The target was an FHA domain-containing protein from a Planctomycetota bacterium.

Target sequence: MSTETWILKDFFVQFGRMPKEEFLEKFDGGFLLVRFRDTPPLVVSLLRDPKFQLLIGSDEDCDLDFIGDPTLDPEHCKLVYHEGFKGWTVEDLDTSFGTHLDGDRLSAARPTLLRNRSVFKPGGGLTELQFYEAESLQARIAQSGVTRSLKRNKAPKDEGE

Starting minibinder sequence: QKKKTLFERTYGDDMTPEEQRLYDKSIKLYKKSKGKSPEDIKELIKIWDELVKLAKERVAKQQ

Backbone model:
């Protein structure tokens, strides 16, 4: 069992028109929307598994390895699923620049609950991760799919210029 | 050996020789300095910017 990662545009192409019930049957966990420097935004799946965790940091061996962010410690923060309340927490691993959750610096070594659309930023602000419950992400990509479909059908940009 | 890096998951595991060289250089520099030297921080940023530029160009050509 492992997380999967997509470029956001590819995730949208692949799943943006999937019916909601089918999407939620396929993805029964959560997601991170990842923004990191000039790389394309990424979508990372989060599993509802008692053993699930993601190590985030600048070390190549991390589950999410942000080598290009020098403000991250090698092992910076971790995200953990908790079966007891069926939710995810993020925990700063006592790092130099800390981890900020929705603007607040986390206390080191204390897991903090991620709420739908919570944004956490390990380090100095070059790396941003936003937590989505699966239904919330599905709603966002389904709306984008409708918008893009309408643009293509009515007035392709290349032809209008 | 087992887990793909985020770079490989984003841009594939078919890095060009220059991409591989830049990636390896960044790993070595980060491990040597642990990201603390101001000069090394600047160099890491430059390496990563070039690496991402090359990877985006490669992926765009594959479409």
């Amino acid at each position: 069992m492992s997380t999967e990662t997509w470029i956001l545009k590819d995730f949208f192409v692949q799943f943006g028109r999937m019916p909601k019930e089918e999407f939620l049957e396929k993805f029964d966990g959560g997601f991170l929307l990842v923004r990191f420097r000039d790389t394309p935004p990424l979508v990372v799946s989060l599993l509802r598994d008692p053993k699930f965790q993601l190590l985030i940091g600048s070390d190549e061996d991390c589950d999410l390895d942000f080598i290009g962010d020098p403000t991250l410690d090698p092992e910076h923060c971790k995200l953990v699923y908790h079966e007891g309340f069926k939710g995810w927490t993020v925990e700063d691993l006592d790092t130099s620049f800390g981890t900020h959750l929705d603007g607040d610096r986390l206390s080191a070594a204390r897991p903090t609950l991620l709420r739908n659309r919570s944004v956490f930023k390990p380090g100095g602000g070059l790396t941003e991760l936003q937590f989505y419950e699966a239904e919330s992400l599905q709603a966002r990509i389904a709306q984008s799919g409708v918008t893009r479909s309408l643009k293509r059908n009515k007035a392709p940009k290349d032809e209008g210029e | 050996q087992k887990k793909k890096t985020l770079f490989e998951r984003t841009y594939g595991d078919d890095m060009t020789p220059e991409e591989q060289r830049l990636y390896d250089k960044s790993i070595k520099l980060y491990k040597k300095s642990k990201g603390k030297s101001p000069e090394d921080i600047k160099e890491l940023i430059k390496i990563w910017d070039e690496l991402v530029k090359l990877a985006k160009e490669r992926v765009a050509k594959q479409q």

All structures and changes in binding described here were predicted by computation, not measured.

The first mutant, W48M, replaced a tryptophan in binder helix 3 that lay against target F36, R37, I67 and G68. It was predicted to be a weaker binder than the starting design, which remained the running best. The mutant could not be placed reliably on the target, perhaps because methionine lacked the broad ring needed to span this patch.

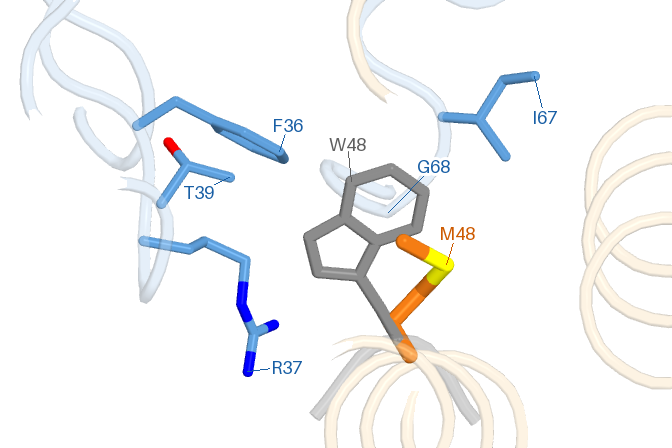
W48M beside target F36, R37, I67 and G68, with the old side chain gray, the new one orange and target residues blue. In every panel, a dashed line is a polar contact in that particular model; some don't hold up in repeat predictions, and the text doesn't count them.

D49E lengthened the adjacent binder residue, which formed a salt bridge with target R37. Predicted binding fell, and the substitution was dropped. No dependable bound arrangement emerged. Since the charge was conserved, the shorter reach of aspartate probably mattered.

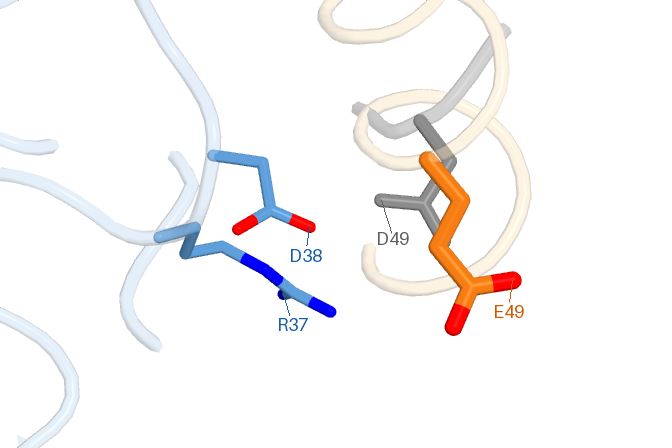
D49E with target R37 and D38.

M15V altered a binder loop residue with no persistent target contact. The mutant appeared in the model to bind about as strongly as the running best and was not retained. Valine also stayed clear of the target, which likely explained the indifference.

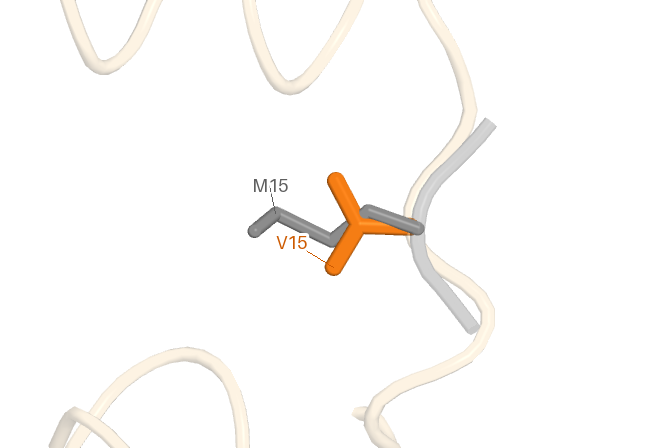
M15V, with no target residue near enough to show.

I45R put a charge in place of a helix 3 isoleucine that rested on target R37. It was computed to be equivalent to the running best and was set aside. The arginine sat near the like charge of target R37, while contacts shifted around helix 1: binder Y11 gained target I7, for example, and binder T10 lost P40. These shifts may have offset any repulsion.

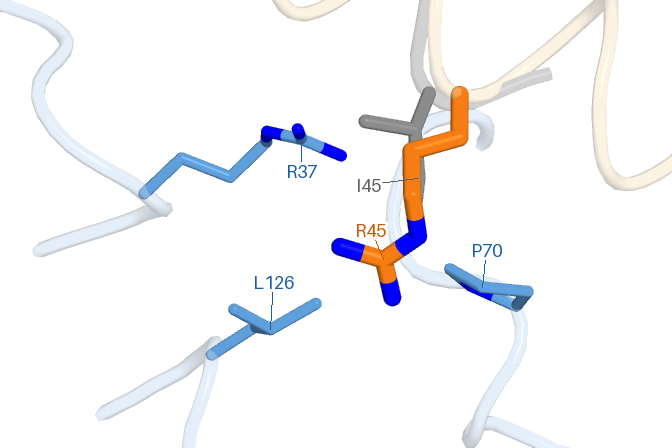
I45R with target R37, P70 and L126.

I41T/W48G/D49P changed three helix 3 residues, which respectively touched target P70, covered the F36 and I67 patch, and paired with R37. Predicted binding was far lower, with no credible placement, and the mutant was rejected. Losing the ring and putting glycine and proline into a helix were plausible causes, although their shares could not be separated.

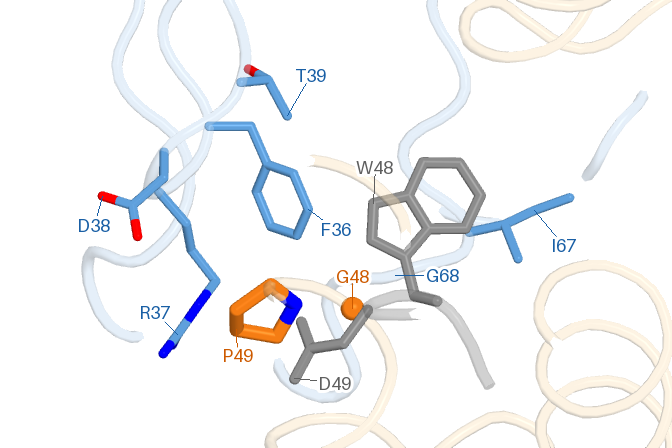
W48G and D49P with target F36, R37, D38 and I67.

Y11V shortened a helix 1 tyrosine that leaned on target P40. This mutant was modelled as the weaker binder and was not kept. Its position on the target was uncertain, but aromatic rings pack well against proline, and valine may have been too short to substitute.

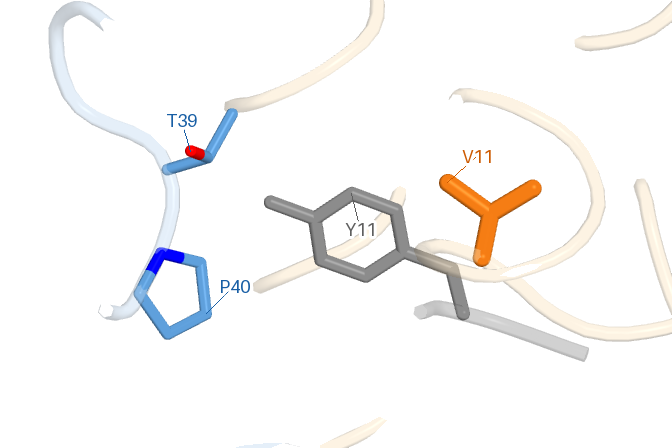
Y11V, laid onto the earlier design's pose, with target T39 and P40.

L6F/Y23K/I27Y spanned helices 1 and 2. Binder L6 had nestled against target L42, D65 and F66, with a backbone hydrogen bond to D65, while binder Y23 and I27 met target I67. Computed binding went down, leaving the running best unchanged. No clear complex formed in the model. Crowding at position 6 or a charge beside the nonpolar I67 might have contributed.

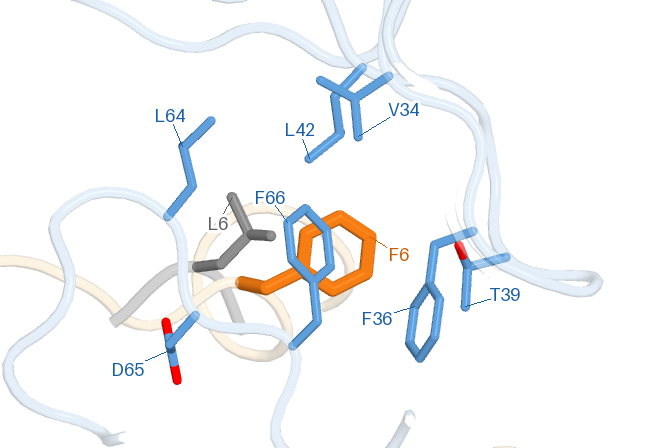
L6F among target L42, L64, D65 and F66.

I27A alone trimmed one of the helix 2 side chains touching target I67. The prediction suggested binding about as strong as before, and the substitution was not adopted. Alanine only grazed I67, so this particular contact seemed dispensable.

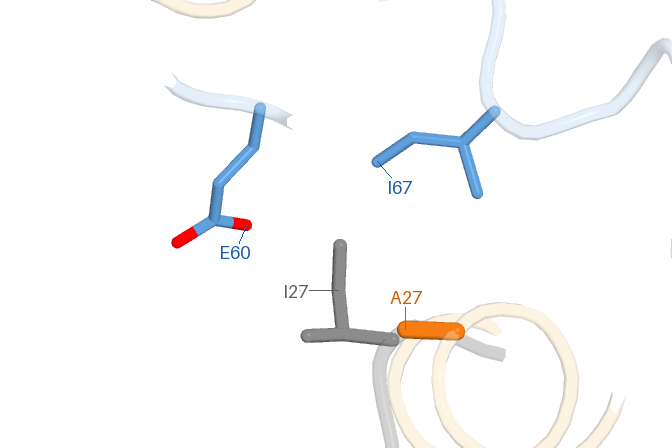
I27A with target E60 and I67.

T5V/K36N/I45Q replaced a loop threonine that brushed target D65, a loop lysine without a stable partner, and the helix 3 isoleucine on target R37. Against the running best, it was predicted to be far weaker and was discarded. With no trustworthy placement, contacts could not explain the loss or assign it to one substitution.

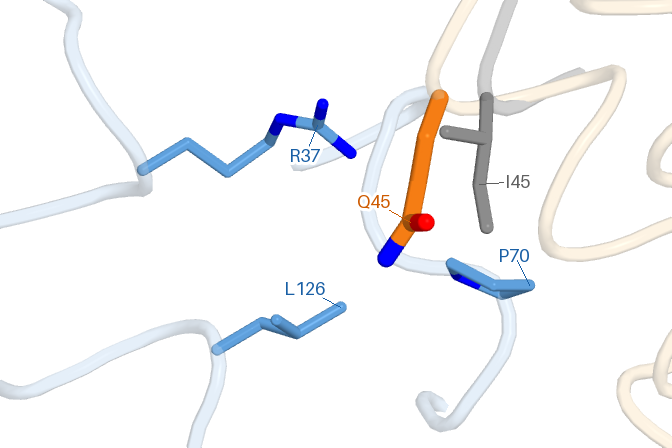
I45Q with target R37, P70 and L126.

V52I enlarged a helix 3 valine that only just reached target D38 and T39. Predicted binding was much higher, and the mutant became the running best. Isoleucine packed against target R37 and T39, and binder Y11 also gained T39, although binder Y30 lost target P74. The added carbon probably filled a gap against the nonpolar parts of this target loop.

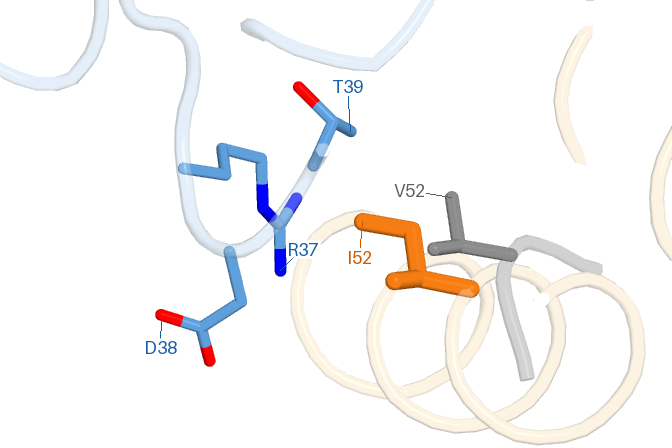
V52I with target R37, D38 and T39.

R9N/I41Y/L44F was built on the V52I design. Binder R9, in helix 1, had hydrogen-bonded to target T5 and the backbone of D63, while I41 and L44 of helix 3 rested on target P70. The mutant was by far the weaker binder in the model and was abandoned. Its placement was unresolved; asparagine may have been too short, or two rings too bulky around P70.

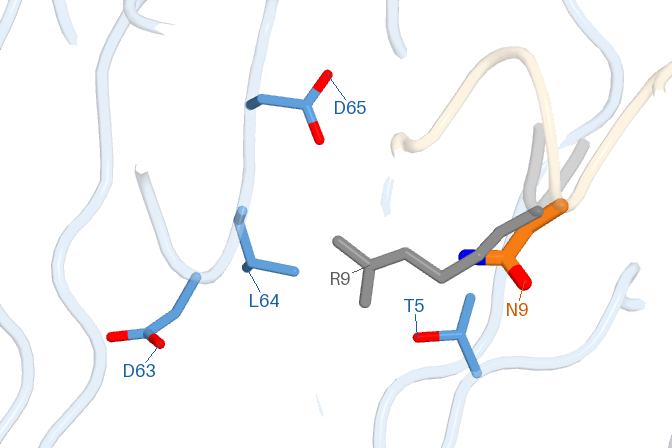
R9N with target T5, D63, L64 and D65.

T10I exchanged a helix 1 threonine touching target P40 for a larger, nonpolar residue. Computed binding rose sharply, and T10I joined V52I in the running best. Isoleucine contacted target T39, P40 and L42, plausibly burying more hydrophobic surface. Elsewhere, binder I41 gained target F97, while binder R9 lost its bond to D63 and Y11 its packing on P40.

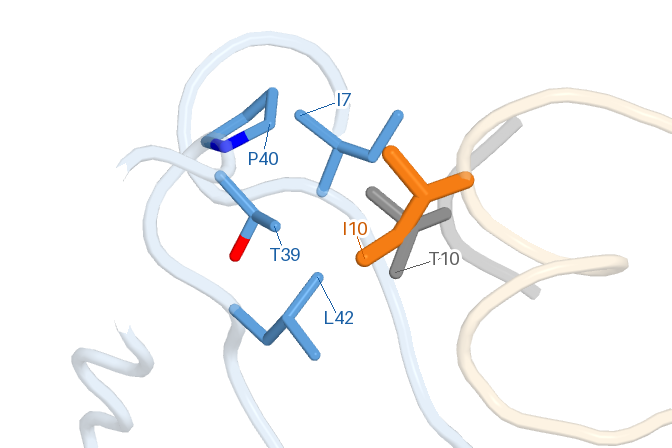
T10I with target I7, T39, P40 and L42.

T5H changed the binder loop threonine that now lay against target D65. The mutant seemed, by prediction, to bind less strongly than the running best and was not carried forward. Histidine nevertheless touched target E60 and D65, hydrogen-bonding to the backbone of the former and to the latter. These added contacts did not explain the decline.

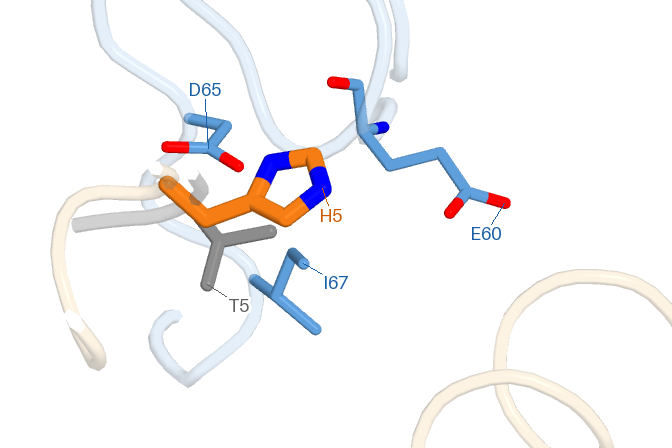
Binder T5H with target E60, D65 and I67.

I10T/S26H/L44M removed the isoleucine on target T39, P40 and L42, and replaced both a helix 2 serine without lasting contacts and the helix 3 leucine on target P70. It was predicted to be stronger and became the running best. Binder T10 touched only P40 and M44 stayed on P70, whereas H26 packed against target I67 and G68 and hydrogen-bonded to the I67 backbone. Binder K36 also engaged target F97 and the P70 backbone, although binder I45 and I52 lost contacts with R37. The new histidine contacts may have helped outweigh the reversion, but no mutant isolated them.

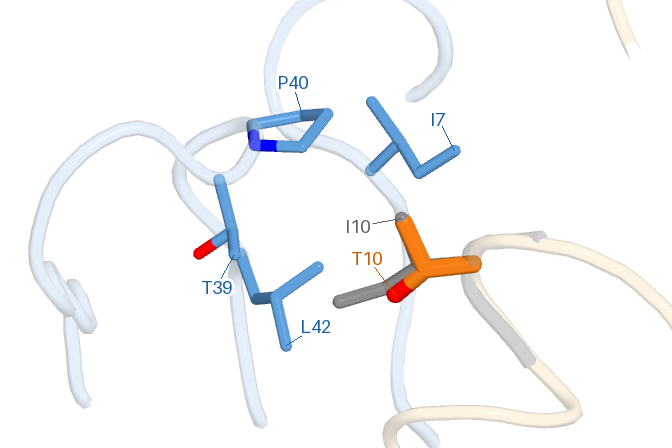
I10T with target I7, T39, P40 and L42.

K3E/K36I/I45M changed two loop lysines and a helix 3 residue. Binder K3 had touched target D63, bonded to the C62 backbone and formed a salt bridge with D65. Binder K36 had bonded to the backbone of target P70 and L72 and lain along S96 and F97, while binder I45 met P70 and L126. Predicted binding was much lower, and the running best stood. The new E3 faced the like charge of target D63, I36 kept only F97, and M45 added R37. Repulsion and lost hydrogen bonds were likely contributors, though neither was tested alone.

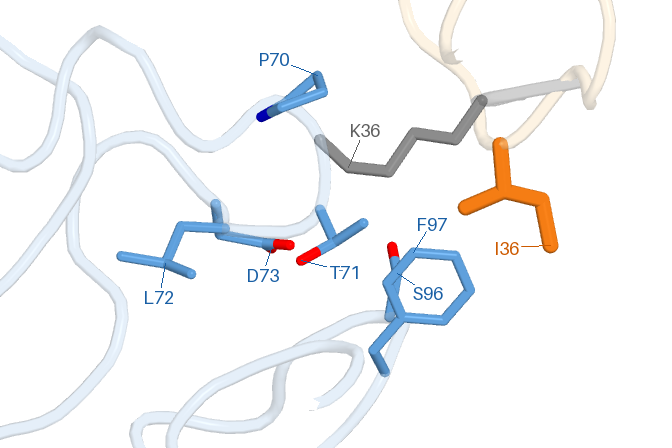
K36I with target P70, L72, S96 and F97.

K46R exchanged basic residues at a helix 3 position without sustained target contact. The mutant was modelled as neither stronger nor weaker and was left out. Arginine found no partner either, consistent with a site outside the interface.

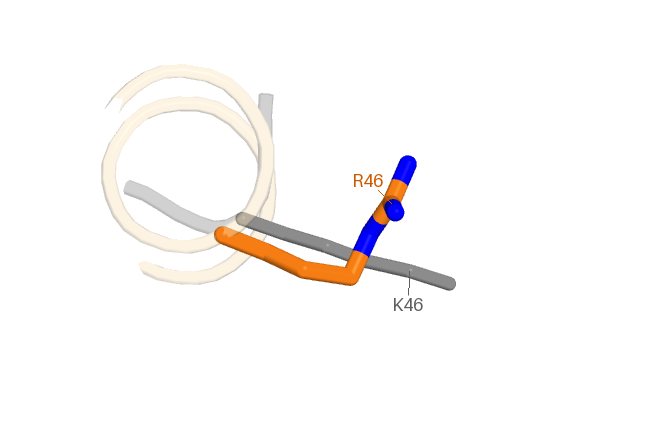
K46R, with no target residue close enough to draw.

Y30V removed a helix 2 tyrosine that lay against target S58, P70 and P74 and hydrogen-bonded to S58 and the L72 backbone. Computed binding dropped, so tyrosine was kept. Valine made no lasting contact, and binder I41 and I45 lost target T71 and L126, respectively. The site apparently called for tyrosine's reach, ring and hydroxyl.

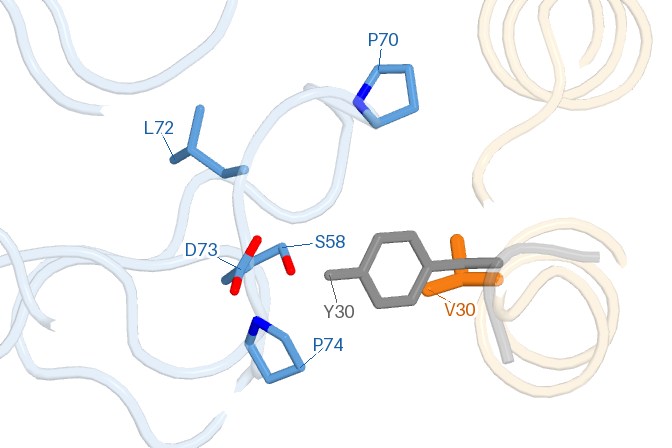
Y30V with target S58, P70, L72 and P74.

S37N altered a binder loop serine with no regular target partner. Modelling indicated binding about as strong as that of the running best, which was retained. Asparagine likewise stayed off the target, and a renewed contact between binder I27 and target I67 seemed to count for little.

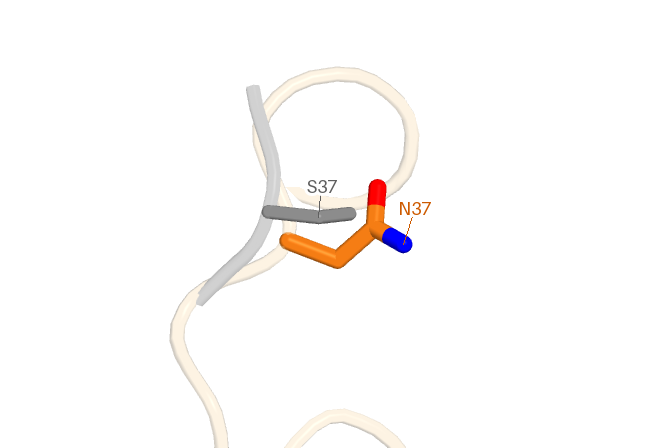
S37N, with no target residue in range.

The best design overall carried S26H/L44M/V52I. Its interface was confidently modelled, and it was predicted to bind far more strongly than the starting design.

Final sequence: QKKKTLFERTYGDDMTPEEQRLYDKHIKLYKKSKGKSPEDIKEMIKIWDELIKLAKERVAKQQ

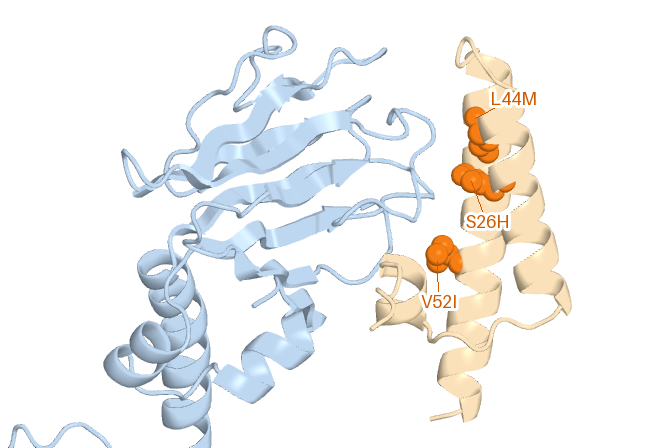
The final complex, with the target pale blue, the binder pale orange and side chains that differ from the start as orange spheres.

The predictions favored a binder that fitted nonpolar side chains closely against the target's loops. On helix 3, this meant tryptophan at 48 over target F36, I67 and G68, isoleucine at 52 against T39, and aspartate rather than glutamate at 49 opposite R37. On helix 1, tyrosine was preferred to valine at 11, and isoleucine was strongly favored at 10 when tested alone, although the best design lacked it. On helix 2, tyrosine at 30 supplied both packing and hydrogen bonds.

Combined substitutions gave less direct support for binder L6 against target L42 and F66, binder Y23 and H26 on target I67, binder R9 near target T5, and aliphatic residues or methionine at 41 and 44 around target P70. The same held for lysines at 3 and 36, facing the target's acidic D63 and D65 and its loop backbone, respectively. The predictions argued against shrinking the aromatic residues at 11, 30 and 48, and probably against breaking helix 3 or placing an acid near target D63. Substitutions at binder 15, 37 and 46, which made no contact, offered no predicted gain.